# Shaping a nanobody against a Rhizopus NmrA-like protein

The target is an NmrA-like domain-containing protein from Rhizopus, and the sequence shown may be just one domain of it.

Target sequence: MHTTIITNGDSLLGYAVAFKFLTTSKSESRKYRIFCREKQTLKELELLGAEVIETDYKDEALMCRMLRGVSYIMLVPEYSSNRIKEAQLIMECAKKEKVDYMTLFS

Starting nanobody (VHH): QVQLVESGGGLVQAGGSLRLSCAASGITGTIFYMAWYRQDPGKQRALVARITIDGITLYDDSVKGRFTISRDNAKNTVHLQMNSLKPEDTAVYYCNARPFRGGADYWGQGTQVTVSS

Backbone model:
Amino acid sequence: MHTTIITNGDSLLGYAVAFKFLTTSKSESRKYRIFCREKQTLKELELLGAEVIETDYKDEALMCRMLRGVSYIMLVPEYSSNRIKEAQLIMECAKKEKVDYMTLFS
Amino acid sequence: QVQLVESGGGLVQAGGSLRLSCAASGITGTIFYMAWYRQDPGKQRALVARITIDGITLYDDSVKGRFTISRDNAKNTVHLQMNSLKPEDTAVYYCNARPFRGGADYWGQGTQVTVSS
């Protein structure tokens, strides 16, 4: 089982990436975990089989727990005043949890 | 400014049909989903149906099989086809649009639907 994280799934780019993978990647061995700030906006992605996690990207304990055992992280930025701190926390947790693969969109 | 204008409400006998329409104007960004809510007097607005930019729909259980939401992305319009109407469907119906940027939702002024028994 390979779990892929997609961040900012409630942004235009993050949603497009998540939707693309959920509708074109047909493998029972792949799971998608989508991060967002408001889970209720992404109920439709849950219907497509995604696990949606509500986070404000500030809780280190939650972040590290959600990255444990994850195979791949797709860092999709959202333009906000805190985007660098959010990426830093995710990268620090990914290092601690020994995540092998990360794609950074810029 | 974004404006949402509803139309198609009115009085109908139980068992009848109505089609609500909503046009959004002044759009400067991408609208993620459009939705219909309804509000009984003295209660909070409740979701009836919503549809994403990709056409994925959600319905309240009380309207499944009777109502159909549809959307025209090019015109930024949303429609609610309401069949097999019941007196319990009587409410003010509001159009709603949610942008991706995390800003506030846009709301219409509402249209009255009255279903007589």

The site combines two helical stretches of the target, Leu12 to Phe19 and Gln40 to Leu48, with the loop residues Asp10, Ser11 and Glu38. It mixes nonpolar surface with charged side chains.

Every structure and binding outcome here is computed from modelled interfaces, not measured. Numbering runs sequentially along each chain rather than by an antibody scheme. Each design mutates the running best, initially the starting nanobody.

## 1. T57Y and L58H

How would you characterise the impact of T57Y with L58H on the bound state?

Prediction: The bound state is greatly destabilised. In the binder's CDR2, Thr57 only grazes the target's Leu47, while Leu58 lies against Lys43, Glu44 and Leu47. The mutant has no reliable pose. Polar histidine may suit that surface poorly, or tyrosine may crowd it, but the effects cannot be separated. Both mutations are dropped.

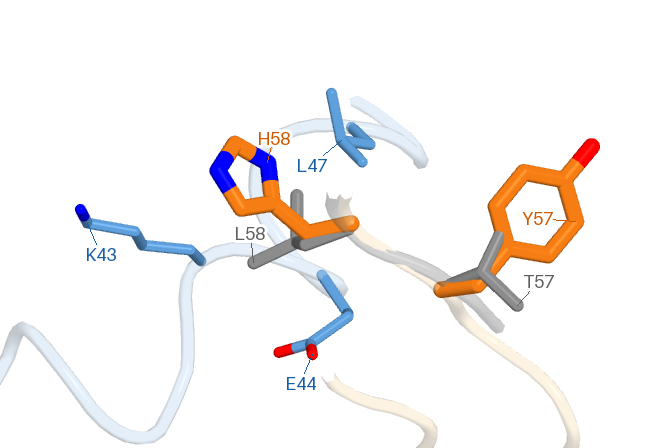
T57Y and L58H overlaid on the earlier pose near target Lys43, Glu44 and Leu47, with old side chains gray, new ones orange and target residues blue. Throughout, dashed lines are the polar contacts of just the one model drawn; the text counts only contacts that most of the models share.

## 2. F32M

Does the F32M design bind more tightly or more loosely than the running best?

Prediction: More tightly. In CDR1, Phe32 touches the target's Tyr15, Thr41 and Leu42. Methionine keeps Thr41 and Leu42 and trades Tyr15 for Asp10, while the binder's Asp54 also stops resting against Tyr15. A flexible chain may fit here more easily than a rigid ring. F32M joins the running best.

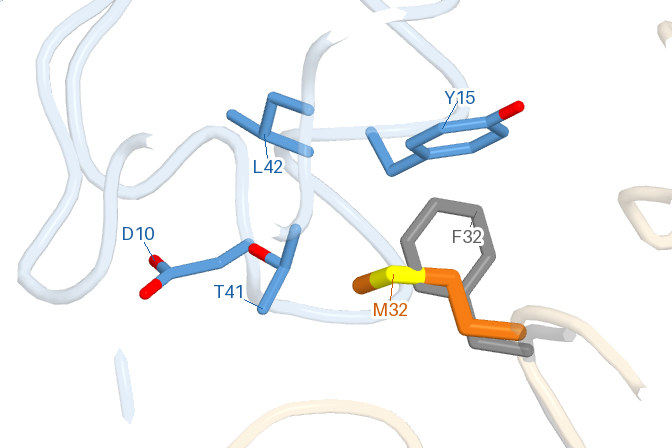
F32M with target Asp10, Tyr15, Thr41 and Leu42.

## 3. R50H

What does R50H do to the strength of the complex?

Prediction: It weakens it severely. The binder's Arg50, in CDR2, forms a salt bridge with the target's Glu44 and a hydrogen bond to the backbone of Gln40. With histidine, no dependable pose emerges. Shorter and mostly uncharged, it probably cannot replace those links. Arg50 stays.

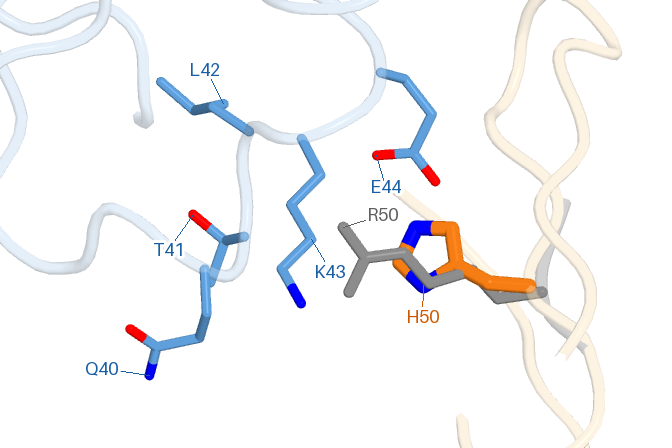
R50H overlaid on the earlier pose beside target Gln40 to Glu44.

## 4. R50Y and R101N

Give a verdict on R50Y with R101N: tighter, looser or the same?

Prediction: Much looser. Besides replacing Arg50, this design removes CDR3's Arg101, which forms a salt bridge with the target's Glu78, shares a backbone hydrogen bond with Asp10 and sits near the like-charged Arg37. The mutant cannot be placed with confidence. Losing Arg50 may be enough, as design 3 suggests, but neither mutation is tested alone. Neither is kept.

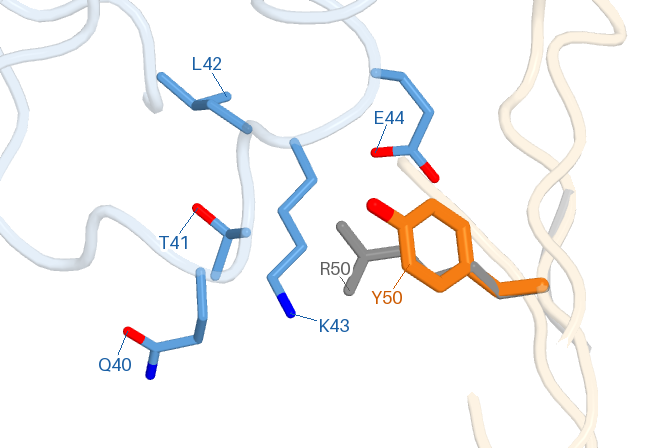
R50Y overlaid on the earlier pose beside target Gln40 to Glu44.

## 5. M32Y

How does M32Y affect the bound state?

Prediction: The bound state is strongly destabilised. The binder's Met32 nestles against the target's Asp10, Thr41 and Leu42, and tyrosine leaves the pose uncertain. Since the original phenylalanine is accommodated, a ring alone is unlikely to be the problem. The added hydroxyl may lack room or a partner. Met32 remains.

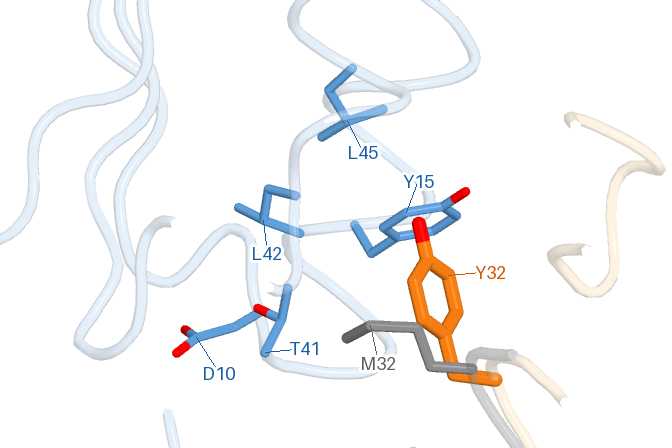
M32Y overlaid on the earlier pose among target Asp10, Tyr15, Thr41, Leu42 and Leu45.

## 6. Y33T

Is binding tighter or looser with Y33T than in the running best?

Prediction: Far looser. Tyr33, in CDR1, leans on the target's Thr41, and the threonine design finds no convincing pose. That modest contact hardly explains so large an effect. The ring may also brace neighbouring binder loops. The mutation is discarded.

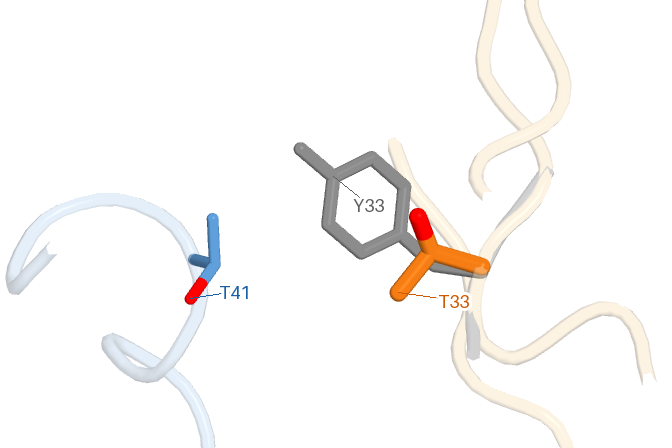
Y33T overlaid on the earlier pose next to target Thr41.

## 7. Y33S

What happens to the strength of the complex with Y33S?

Prediction: It falls sharply. Serine also replaces the binder ring that meets the target's Thr41, and again the pose is unresolved. Both serine and threonine retain a hydroxyl, so tyrosine's bulk and reach are probably what matter. Tyr33 stays.

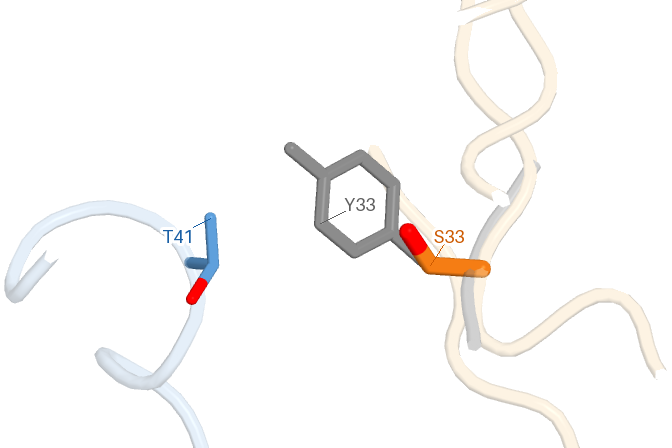
Y33S overlaid on the earlier pose next to target Thr41.

## 8. D54Y

What is the verdict on D54Y: tighter, looser or the same?

Prediction: Tighter. In the running best, CDR2's Asp54 touches only the target's Phe19. Tyrosine spreads across Tyr15, Ala16 and Phe19. This helix face is largely nonpolar, so an aromatic ring plausibly covers it better than a carboxylate, which prefers water. D54Y is carried forward.

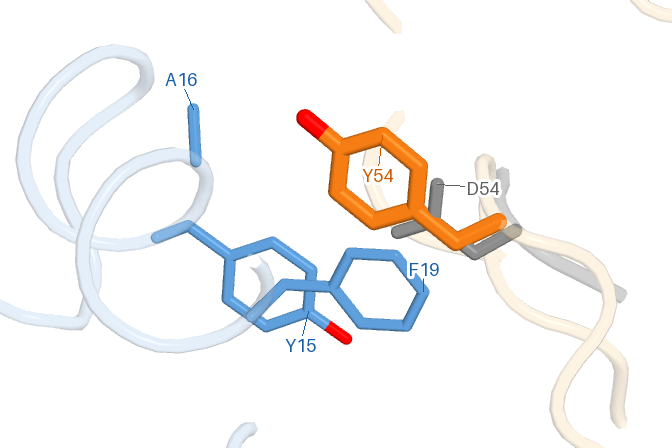
D54Y with target Tyr15, Ala16 and Phe19.

## 9. I56D

How would you describe the effect of I56D on the bound state?

Prediction: The bound state is heavily destabilised. Ile56, in CDR2, spans the target's helices, touching Phe19, Glu44 and Leu48. Aspartate yields no trustworthy pose. It likely sacrifices nonpolar contact while bringing a negative charge close to Glu44. Ile56 is retained.

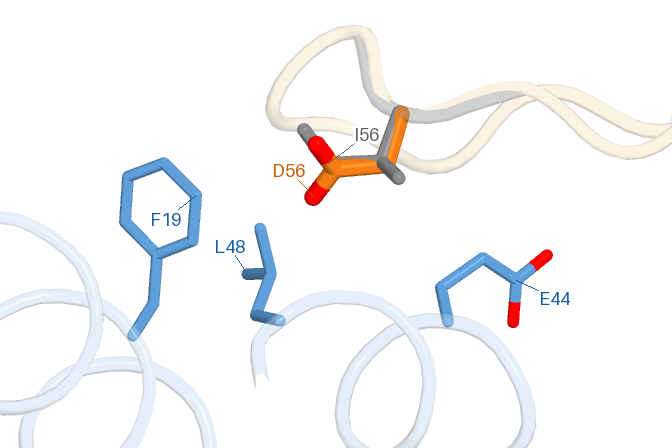
I56D overlaid on the earlier pose near target Phe19, Glu44 and Leu48.

## 10. T30P and T52M

Does the design with T30P and T52M hold the target more tightly or more loosely than the running best?

Prediction: More tightly. In CDR1, Pro30 keeps threonine's contact with the target's Leu12. In CDR2, Met52 keeps threonine's contact with Glu44 and also reaches Tyr15. Elsewhere, the binder's Ile53 now meets Tyr15, Arg98 meets Thr41 and Phe100 meets Asp10. Meanwhile, its Met32 leaves Thr41, and Arg101 loses Glu78, salt bridge included.

Methionine's reach may improve coverage of Tyr15, and proline may stiffen its loop, but neither can be credited alone. Both enter the running best.

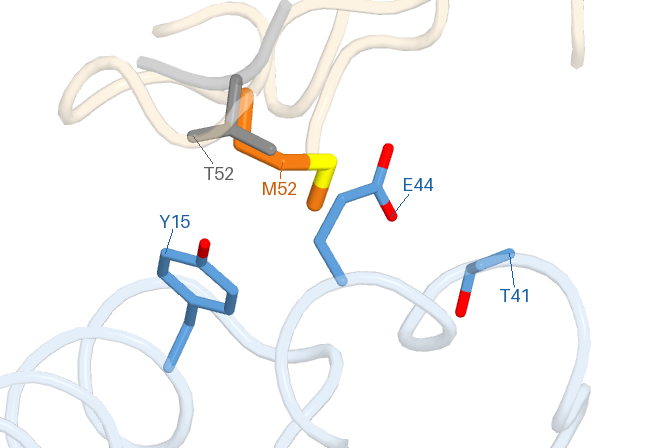
T52M with target Tyr15, Thr41 and Glu44.

## 11. I56Y and F100H

What do I56Y and F100H do to the strength of the complex?

Prediction: They weaken it greatly. The pose shifts, and the binder's Tyr56 makes no lasting contact where isoleucine touched the target's Phe19, Glu44 and Leu48. In CDR3, Phe100 covers Asp10, Ser11, Leu12 and Tyr15, whereas histidine holds only Leu12, adding a hydrogen bond to its backbone.

The binder's Arg50 loses its bond to Gln40, Leu58 leaves Glu44, Met32 swaps Asp10 for Tyr15, and Arg101 regains its Glu78 salt bridge. The new polar links apparently cannot repay the lost contacts, though either mutation could be responsible. Both are dropped.

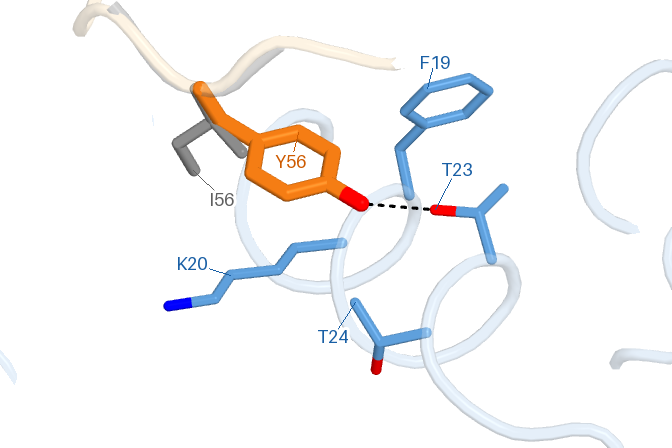
I56Y with target Phe19, Lys20, Thr23 and Thr24, the old binder overlaid on the new pose.

## 12. F100Y

Give a verdict on F100Y: is binding tighter, looser or unchanged?

Prediction: Looser. The binder's Tyr100 keeps the target's Ser11 and Leu12 and forms hydrogen bonds to Glu78 and the Leu12 backbone, but gives up phenylalanine's contacts with Asp10 and Tyr15. Nearby, the binder's Pro30 leaves Leu12, Ile53 moves from Tyr15 to Leu12, and Met32 exchanges Asp10 for Tyr15 and Thr41. Satisfying the hydroxyl may pull the ring from a better seat. Phe100 stays.

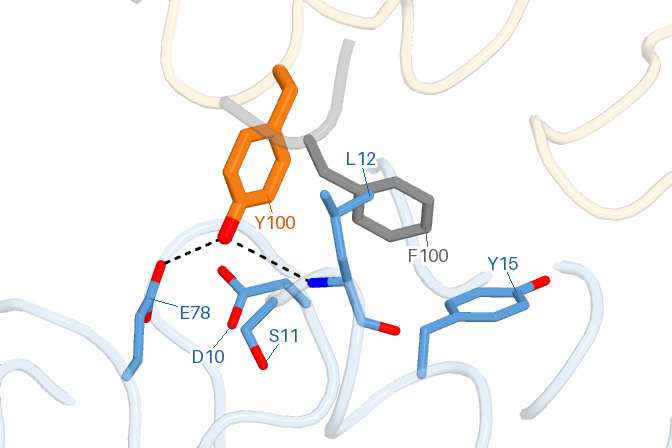
F100Y with target Asp10, Ser11, Leu12, Tyr15 and Glu78.

## 13. R50F and M52R

How would you characterise the impact of R50F with M52R on the bound state?

Prediction: The bound state is severely destabilised. The binder loses Arg50's links to the target's Gln40 and Glu44, and Met52, which lies against Tyr15 and Glu44, becomes arginine. No credible pose results. A positive charge at 52 does not appear to compensate for its removal from 50, although each mutation's share is unknown. Neither is kept.

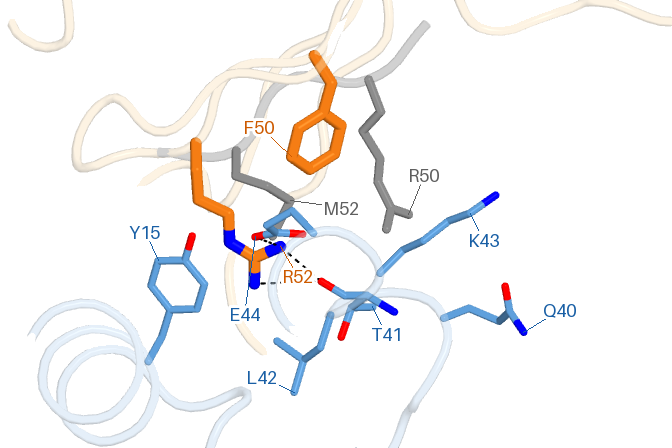
R50F and M52R with target Tyr15 and Gln40 to Glu44.

## 14. M52I and Y54F

With M52I and Y54F, is binding tighter or looser than in the running best?

Prediction: Much looser. The binder's Met52 touches the target's Tyr15 and Glu44, and Tyr54 covers Tyr15, Ala16 and Phe19. Both replacements look conservative, yet the pose becomes unreliable. Isoleucine's shorter reach or the missing hydroxyl could matter, but the contacts do not explain the size of the loss. Met52 and Tyr54 remain.

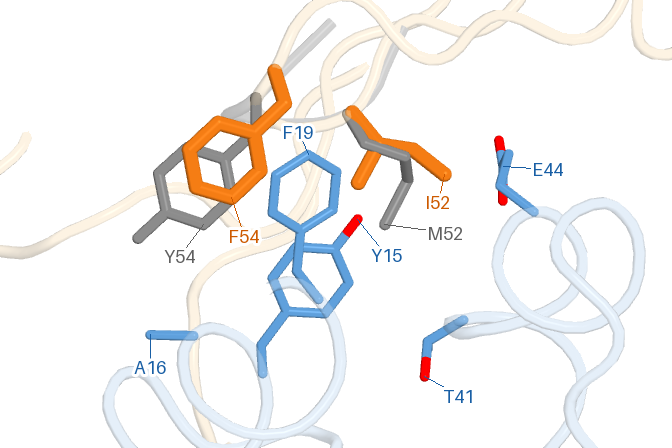
M52I and Y54F overlaid on the earlier pose near target Tyr15, Ala16, Phe19, Thr41 and Glu44.

## 15. F100N

What does F100N do to the strength of the complex?

Prediction: It weakens it drastically. The binder's Phe100 lies across the target's Asp10, Ser11, Leu12 and Tyr15, and with asparagine the model settles on no firm pose. A small polar amide probably cannot cover that patch. The mutation is set aside.

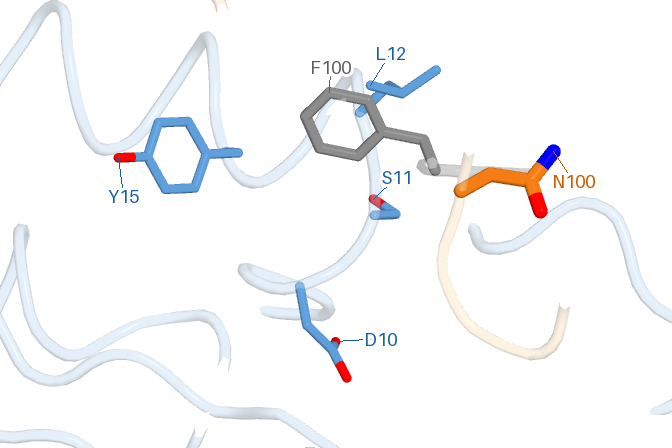
F100N overlaid on the earlier pose near target Asp10, Ser11, Leu12 and Tyr15.

## 16. F100L

And the verdict on F100L: tighter, looser or the same?

Prediction: Far looser. Leucine keeps the binder's position 100 nonpolar, yet it too gives no dependable pose. Hydrophobicity alone seems insufficient. The patch from the target's Asp10 to Tyr15 appears to need a broad, flat ring, which would also explain why tyrosine costs less than leucine or asparagine. Phe100 is retained.

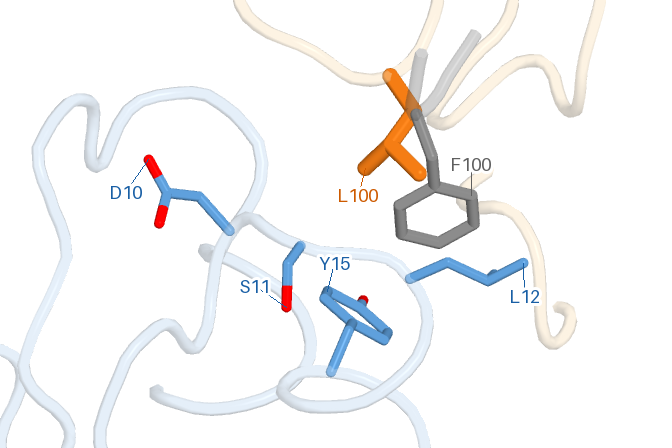
F100L overlaid on the earlier pose near target Asp10, Ser11, Leu12 and Tyr15.

## What this target wants from a binder

The overall best is design 10, which carries T30P, F32M, T52M and D54Y. It is predicted to bind far better than the starting nanobody, with a confidently modelled interface.

Final sequence: QVQLVESGGGLVQAGGSLRLSCAASGITGPIMYMAWYRQDPGKQRALVARIMIYGITLYDDSVKGRFTISRDNAKNTVHLQMNSLKPEDTAVYYCNARPFRGGADYWGQGTQVTVSS

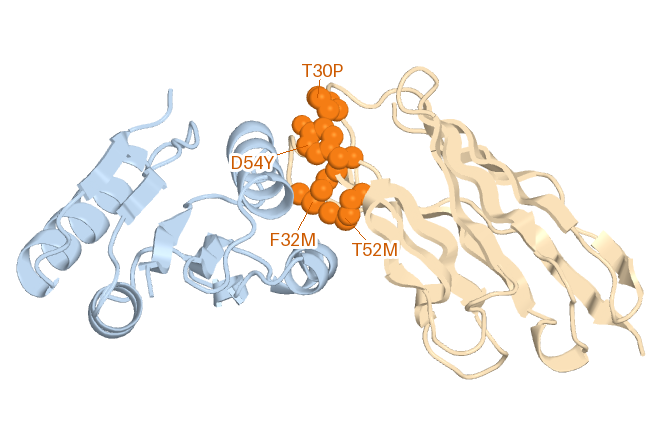
The final complex, with the target pale blue, the binder pale orange and side chains that differ from the start shown as orange spheres.

The predictions favor nonpolar and aromatic cover for the target's Leu12 to Phe19 helix. The binder supplies it with Phe100 over Asp10, Ser11, Leu12 and Tyr15, and with Tyr54 over Tyr15, Ala16 and Phe19. Its Met52 and Ile53 also meet Tyr15, and Pro30 meets Leu12, though Met52 and Pro30 are supported only as a pair. Flexible methionine is preferred at binder position 32, beside the target's Asp10.

Along the target's other helix, the predictions favor a long, positive Arg50 for Glu44 and the Gln40 backbone, a bulky Tyr33 against Thr41, and a nonpolar Ile56 reaching Leu48 and across to Phe19. The binder's Leu58 against Glu44 and its Arg98 salt bridge to Glu38 complete the interface, though neither is tested alone.

On the binder, the predictions argue against replacing Arg50, shrinking Tyr33, placing an acid at 56, using tyrosine at 32 or 100, or removing the ring at 100. They also disfavor trading well-fitted nonpolar contact for extra hydrogen bonds.